A strand-rich protein surface poses an awkward chemical problem: its nonpolar side chains lie among charged groups and backbone amides, and a binder must cover the former without leaving the latter stripped of water and unpaired. The target here, a head-tail adaptor from Hyphomicrobiales, presents such a surface to an 88-residue, three-helix minibinder. All structures and outcomes described below are computational predictions rather than laboratory measurements.

Target sequence: MTRPMTRPVTRPGRLSQRMVWERPVTAPDGLGGETTTYLPIGHVWADLRPGTARDVALGEGRVGEVTHEIFVRREVGLAAGDRLRLGARVFLCVICHDPDASGRFTRAEAVEEV

Starting binder sequence: GGGEKMTAKEAIALGAEVFKELLENEGKVSPEIAKRALARIREIARKNPEAFKLIMRVYTEASEKPFAEMSEEAREIVREMLRLLKQQ

Modelled complex:
């Protein structure tokens, strides 16, 4: 009898990239609209990975071009609309969710800004 | 215009308080710290949008660069923030 192996989508030891967590702040732009800038809140440890083929397929025409997936600990409170930075590389988190039954992590589907 | 306005100096002082709080809590980043910082930054954004843009540029540069590599404009604002924090 063979049972499927259940593997965690990430683990604490894979959270190896030190990224800057940023949250959006909106302000009036003087033209009747708003502009968004980002407050750097602090550093977080992340598992930064290229996006999967499924992420690319789901991104067609609607979600934008998801390029990466990023995992952080749930306690961070990472949310859609936040950014993560790695040096000059900037990642906009477009969807955030719990990737597994553990409740220990947040998975972000992210678009790298060029 | 009338209403609630904030001078550049007042905005820099509030920005300095936010900067200090974030530095004091580095390594313990949390949604609660983010909420407090955002409330103050939103007040600056509403009351002095020009100062807000300069302060946010400072925060961004400071998060990515050592002081010596920051723009001269950003460095001058950091010096003023530090001066204001010492005048408690």
């Amino acid at each position: 009898m063979t049972r499927p192996m259940t593997r965690p989508v990430t683990r604490p030891g894979r959270l190896s990239q030190r990224m800057v967590w940023e949250r959006p702040v909106t302000a009036p732009d003087g033209l009747g609209g708003e502009t968004t800038t980002y407050l750097p809140i602090g550093h977080v440890w992340a598992d930064l990975r290229p996006g999967t083929a499924r992420d690319v397929a789901l991104g067609e025409g609607r979600v934008g071009e998801v390029t990466h997936e990023i995992f952080v600990r749930r306690e961070v409170g990472l949310a859609a609309g936040d950014r993560l930075r790695l040096g000059a590389r900037v990642f906009l988190c477009v969807i955030c969710h719990d990737p597994d039954a553990s409740g220990r992590f947040t998975r972000a589907e992210a678009v790298e800004e060029v | 215009g009338g209403g609630e306005k904030m001078t550049a100096k007042e905005a820099i002082a509030l920005g300095a308080e936010v900067f200090k709080e974030l530095l004091e809590n580095e390594g313990k980043v949390s949604p609660e710290i983010a909420k407090r910082a955002l409330a103050r930054i939103r007040e600056i954004a509403r009351k002095n949008p020009e100062a807000f843009k300069l302060i946010m540029r400072v925060y961004t540069e400071a998060s990515e660069k050592p002081f010596a590599e920051m723009s001269e404009e950003a460095r001058e604002i950091v010096r003023e923030m530090l001066r204001l924090l010492k005048q408690q």

Each round is compared with the reference, the best design up to that point, and its substitutions are kept only if it scores above that design.

## Round 1: Phe52→Leu

Phe52→Leu, in the binder's third helix, scores far below the starting design. The phenylalanine ring lies across target Val25, Ala27 and Thr37, whereas the leucine variant cannot be placed reliably on the target. A smaller, branched side chain probably fails to span this patch.

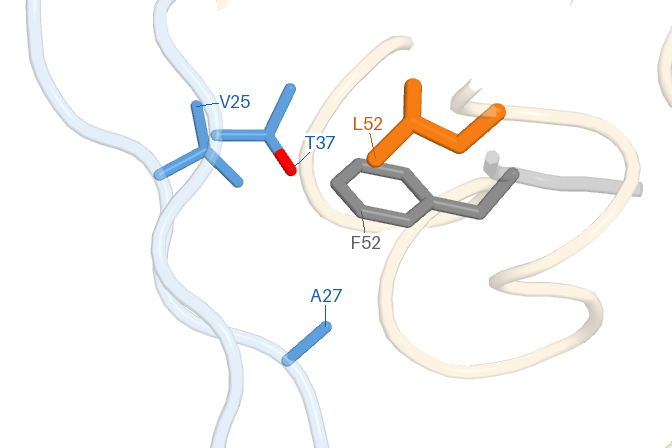
Binder Phe52→Leu, with the old side chain in gray, the new one in orange, and target Val25, Ala27 and Thr37 in blue. Here and below, any dashes link polar atoms that lie close in one sampled model; a bond that most other predictions lack is treated as absent in the text.

## Round 2: Leu38→Val

With Leu38→Val in the second helix, the design scores above the reference and replaces it. Leucine rests against target Arg23 and Leu39, and valine against Arg23 and Val25. Binder Ala34 also gains target Arg23, while binder Val29, Pro31 and Ala45 lose target Gly42, Val76 and Ala27, respectively. The shorter side chain may let the helix settle differently against the strands.

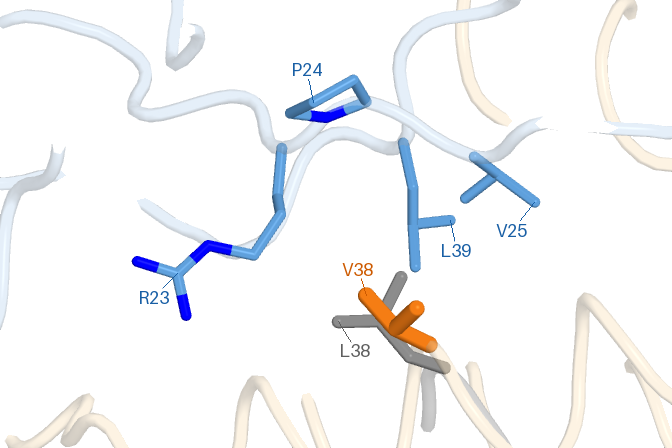
Binder Leu38→Val beside target Arg23, Val25 and Leu39.

## Round 3: Ile12→Leu

Ile12→Leu, in the first helix, scores above the reference and is carried forward with Val38. Neither isomer makes lasting contact with the target. Elsewhere, binder Glu64 gains target Arg85, while binder Pro31 and Ala34 lose target Gly77 and Arg23, respectively. Leucine's greater helix propensity could contribute, but the contacts offer no direct explanation.

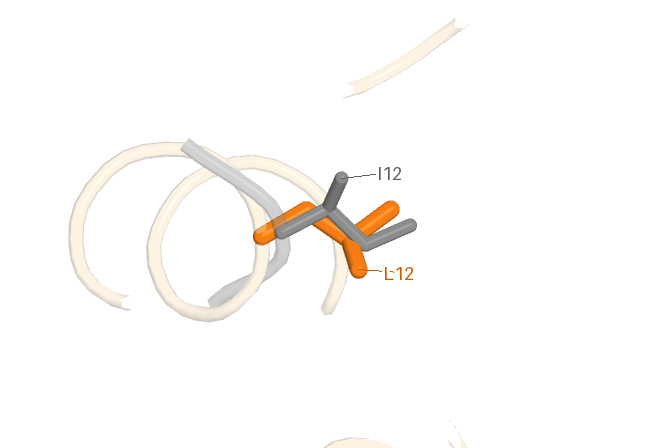
Binder Ile12→Leu, with no target residue near enough to draw.

## Round 4: Phe52→Tyr

The Phe52→Tyr variant scores below the reference. Phenylalanine now contacts target Ala27 and Thr37; tyrosine keeps the first contact and exchanges the second for a hydrogen bond to Thr37. That bond may not repay the cost of removing water from the added hydroxyl.

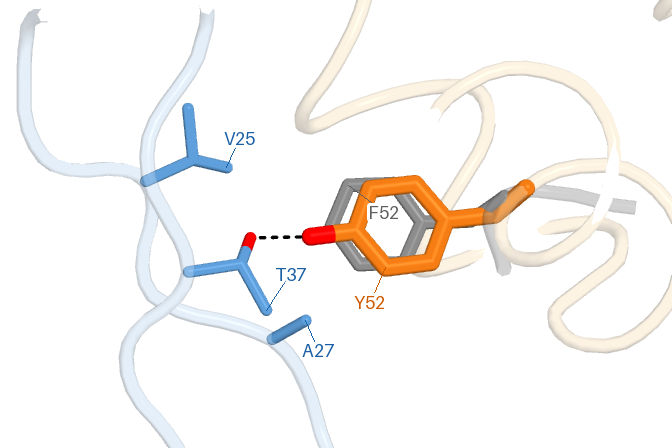
Binder Phe52→Tyr with target Val25, Ala27 and Thr37.

## Round 5: Tyr59→Trp

Tyr59→Trp, in the third helix, scores about level with the reference and is not kept. Tyrosine covers target Leu39 and Pro40. Tryptophan retains Pro40 and hydrogen-bonds to its backbone but gives up Leu39, and binder Ser63 and Glu64 lose contacts with target Arg85. The gains and losses appear to cancel.

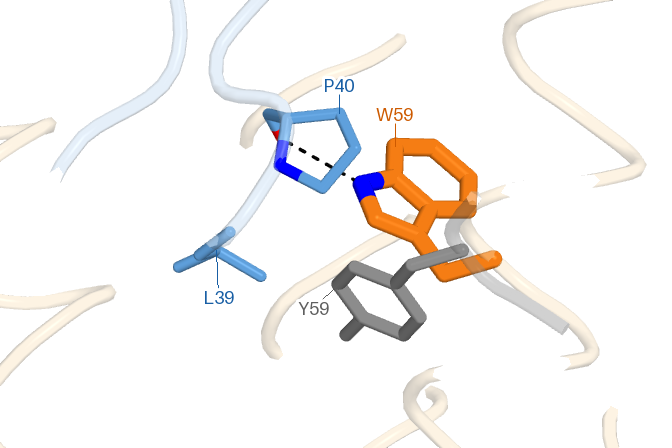
Binder Tyr59→Trp next to target Leu39 and Pro40.

## Round 6: Positions 20, 38, 56 and 64

Lys20→Glu + Val38→Lys + Met56→Leu + Glu64→Met scores far below the reference, and no dependable binding mode emerges. In the reference, binder Val38 meets target Arg23, binder Met56 meets target Leu39, and binder Glu64 forms a salt bridge with target Arg85; binder Lys20 has no steady partner. Placing lysine near an arginine and removing the salt bridge are both plausible liabilities, but their effects cannot be separated.

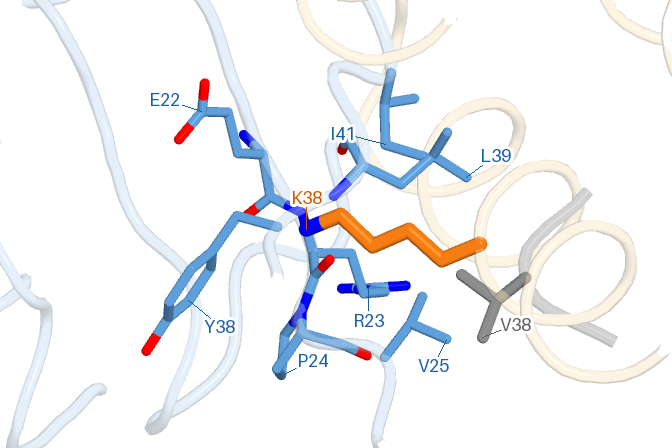
Binder Val38→Lys, overlaid on the earlier design's pose, near target Arg23, Val25 and Leu39.

## Round 7: Val38→Phe

On its own, Val38→Phe scores far below the reference. Valine sits against target Arg23, but with phenylalanine the binder's placement becomes uncertain. Since even leucine fares less well than valine here, the ring is probably too bulky for the space between helix and strands.

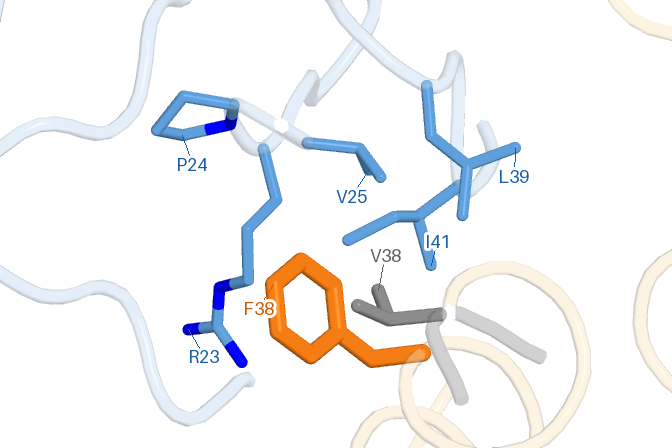
Binder Val38→Phe among target Arg23, Val25, Leu39 and Ile41.

## Round 8: Ala37→Phe

Ala37→Phe, one position earlier in the second helix, also scores far below the reference. Alanine only grazes target Leu39, and the variant has no well-defined position on the target. So light a contact need not mean there is room to fill, and the ring may hold the surfaces apart.

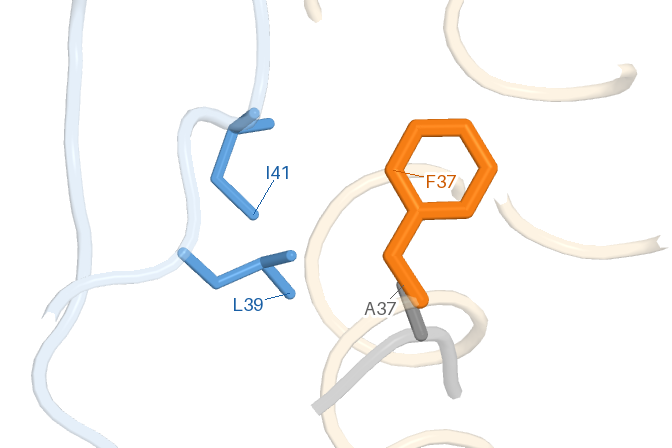
Binder Ala37→Phe near target Leu39 and Ile41.

## Round 9: Phe52→Met

The design carrying Phe52→Met scores far below the reference. Where the ring engages target Ala27 and Thr37, methionine merely brushes Thr37, and binder Ser63 and Glu64 lose contacts with target Arg85. Together with the leucine result, this suggests that the patch favors a flat, rigid ring over hydrophobicity alone.

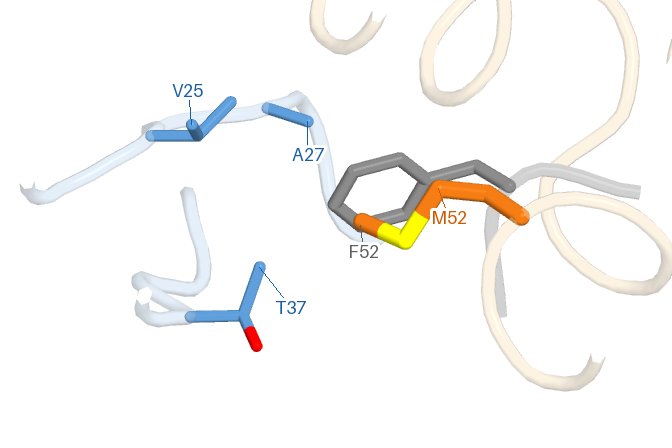
Binder Phe52→Met alongside target Val25, Ala27 and Thr37.

## Round 10: Val38→Tyr

Val38→Tyr scores far below the reference. The side chain's contact moves from target Arg23 to Val25, and binder Ser63 and Glu64 again lose contacts with target Arg85. Both aromatic residues tried here fare badly, which points to bulk more than to the hydroxyl.

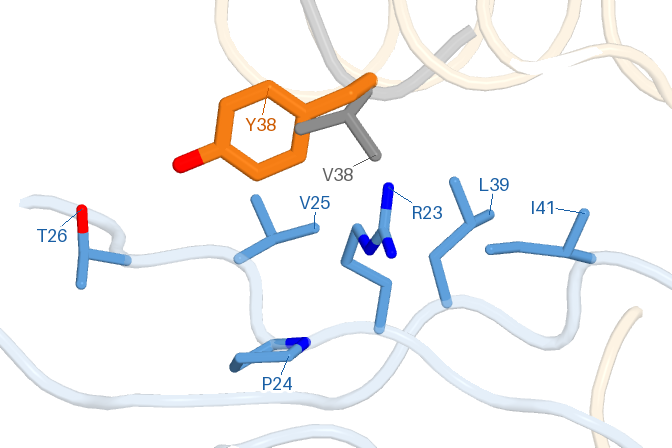
Binder Val38→Tyr with target Arg23, Val25 and Leu39.

## Round 11: Positions 22, 42, 46 and 53

The combination Leu22→Thr + Arg42→Val + Arg46→Met + Lys53→Leu scores far below the reference and yields no trustworthy complex. Beforehand, binder Leu22 covers target Ile41, binder Arg42 skims target Val25 and Thr26, and binder Arg46 skims target Pro28; binder Lys53 has no regular partner. Poorer cover of target Ile41 could matter, as could exchanging three charges for nonpolar groups, but no single cause is isolated.

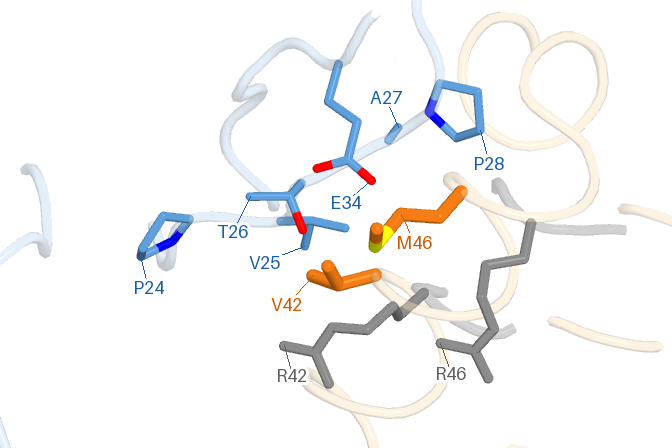
Binder Arg42→Val + Arg46→Met, overlaid on the earlier design's pose, near target Val25, Thr26 and Pro28.

## Round 12: Gly27→Gln

In the loop after the first helix, Gly27→Gln scores below the reference. Glycine lightly contacts target His43, and glutamine adds only a glancing approach to target Arg18. Binder Glu26 trades its existing hydrogen bonds with His43 for a link between the two backbones, and binder Ser63 loses its bond to target Arg85. New contacts from binder Leu22 and Pro31 to target Leu39 and Val76, respectively, apparently do not compensate. Glycine may permit a loop shape that orients binder Glu26.

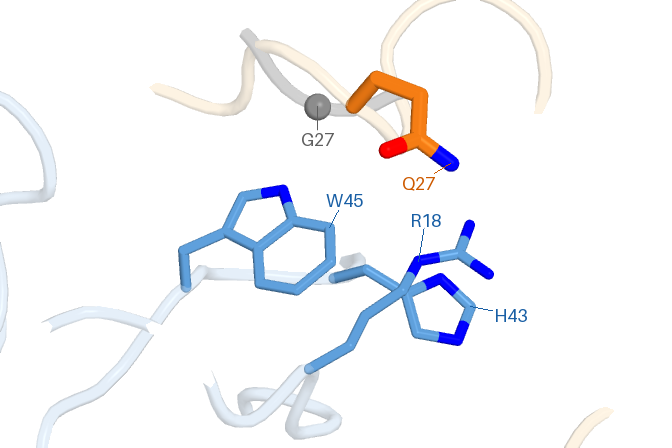
Binder Gly27→Gln near target Arg18, His43 and Trp45.

## Round 13: Positions 2, 23, 29 and 59

Gly2→Glu + Leu23→Gln + Val29→Ile + Tyr59→Phe scores above the reference, and all four substitutions are carried forward. In the binder's loop, Val29 contacts target Ile41, while the larger isoleucine also reaches target Trp21. Binder Phe59 covers target Leu39 and Pro40 just as tyrosine does. Binder positions 2 and 23 make no sustained target contact before or after. Added nonpolar cover and a more polar exterior are both reasonable explanations, although none of the four is tested alone.

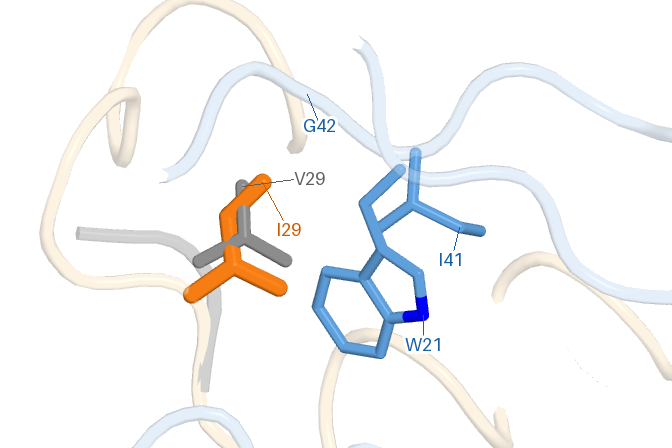
Binder Val29→Ile beside target Trp21, Ile41 and Gly42.

## Round 14: Positions 29, 34, 38 and 59

Ile29→Val + Ala34→Met + Val38→Glu + Phe59→Tyr scores far below the new reference. Binder residue 29 loses target Trp21, while residue 59 keeps its partners. Binder Met34 adds target Arg23 to alanine's contacts with target Trp21 and Ile41, and binder Glu38 stays against Arg23, now forming a salt bridge. Crowding by methionine or partial burial of the carboxylate may outweigh that pairing, and the two reversions may also contribute.

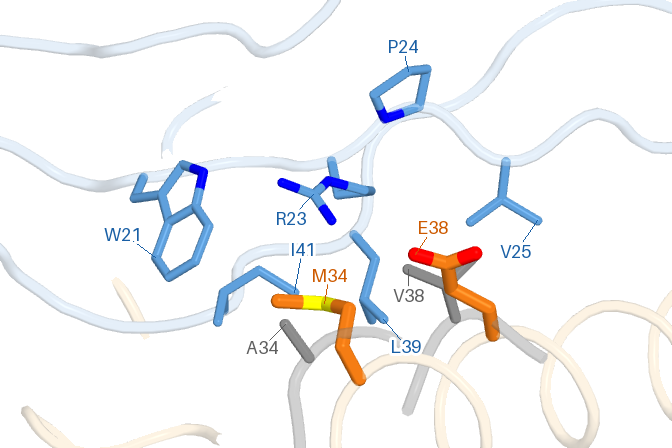
Binder Ala34→Met + Val38→Glu with target Trp21, Arg23 and Ile41.

## Round 15: Ala37→Arg

With Ala37→Arg, the design scores far below the reference. Alanine's faint contact with target Leu39 gives way to a hydrogen bond to the backbone of target Ile41. Binder Glu26 gains a salt bridge with target Arg18 but loses the backbone of target His43; binder Pro31 gains target Val76, and binder Phe52 loses target Thr37. As with phenylalanine, a large residue here seems to unsettle the wider interface.

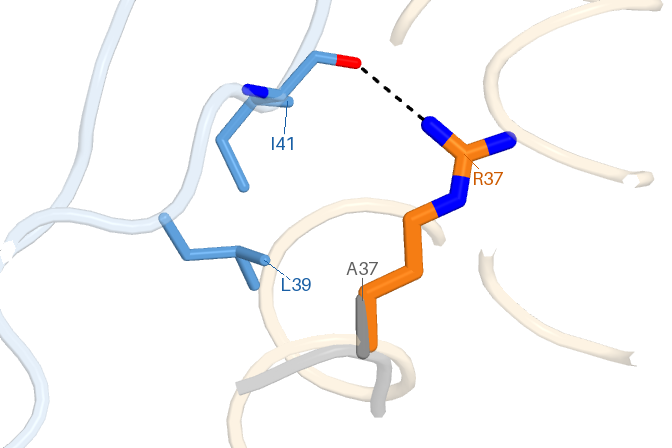
Binder Ala37→Arg next to target Leu39 and Ile41.

## Round 16: Glu26→Thr

The loop substitution Glu26→Thr scores below the reference. Glutamate lies against target His43 and hydrogen-bonds to both its side chain and its backbone, whereas threonine keeps no stable target contact. It is presumably too short to take over the carboxylate's role.

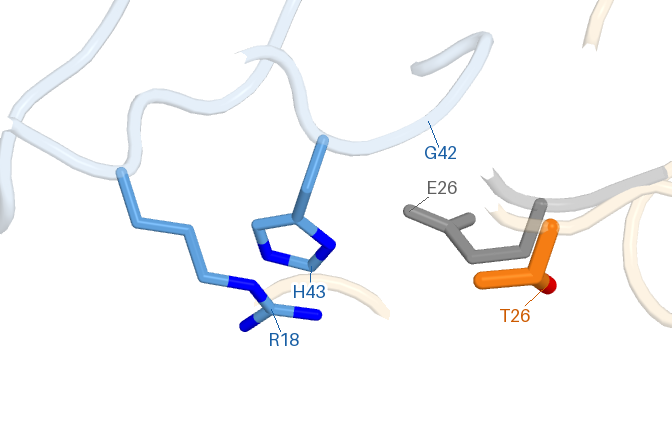
Binder Glu26→Thr with target Arg18, Gly42 and His43.

## Round 17: Ala8→Leu

Ala8→Leu, in the first helix, scores roughly even with the reference and is not adopted. Neither residue consistently reaches the target, which fits an indifference to the extra bulk.

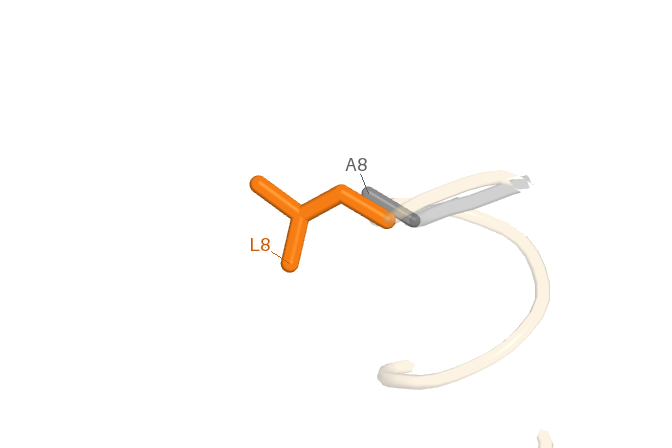
Binder Ala8→Leu, too far from the target for any of its residues to be drawn.

## Round 18: Ile41→Val

Ile41→Val, in the binder's second helix, scores on a par with the reference, so isoleucine stays. Both β-branched residues contact target Val25 and Leu39, suggesting that the additional carbon contributes little.

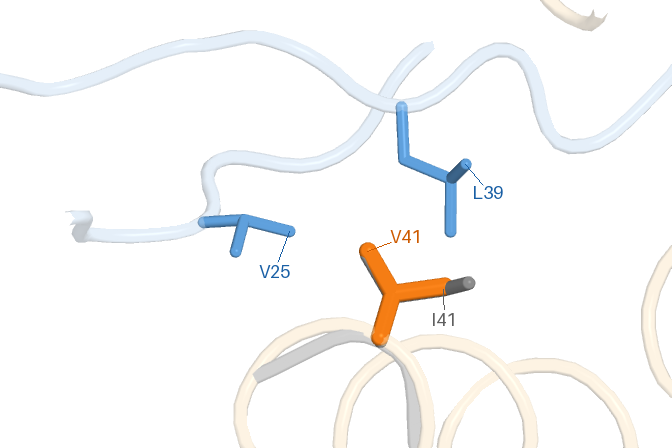
Binder Ile41→Val beside target Val25 and Leu39.

## What the predictions favor

The best design is that of round 13, which carries Gly2→Glu + Ile12→Leu + Leu23→Gln + Val29→Ile + Leu38→Val + Tyr59→Phe. It scores far above the start, and its interface is predicted with confidence.

Final binder sequence: GEGEKMTAKEALALGAEVFKELQENEGKISPEIAKRAVARIREIARKNPEAFKLIMRVFTEASEKPFAEMSEEAREIVREMLRLLKQQ

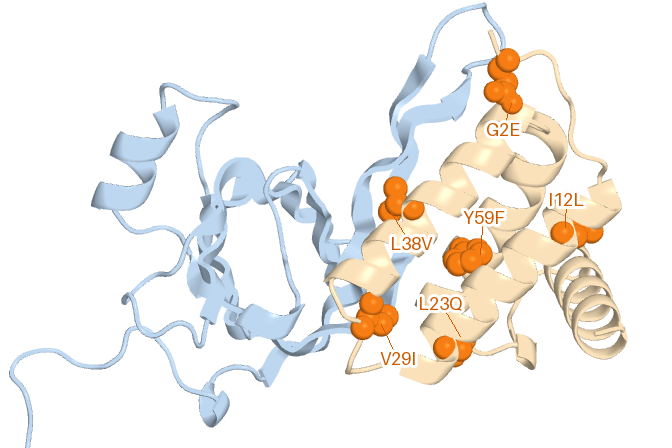
The final complex, with the target in pale blue, the binder in pale orange, and side chains that differ from the start as orange spheres.

The predictions favor a closely fitted, mostly nonpolar face. Binder Leu22, Ile29 and Ala34 gather around target Ile41, the latter two also reaching target Trp21. Binder Ile41, Met56 and Phe59 surround target Leu39, and binder Ala45 meets target Ala27. Binder position 52, over target Ala27 and Thr37, prefers phenylalanine to tyrosine and much prefers it to leucine or methionine. There is more latitude at binder position 59, which accepts several aromatic rings, and at 41, which accepts valine.

Small side chains are favored at binder positions 37 and 38, namely alanine beside target Leu39 and valine against target Arg23. The hydrogen bonds center on target His43, which engages binder Glu26 and the backbone of binder Ser63, with glycine preferred to glutamine at binder position 27. The predictions argue against bulk at 37 or 38, against shortening Glu26, and, less certainly, against charge at 38. On this surface, a new hydrogen bond or salt bridge does not by itself improve predicted binding.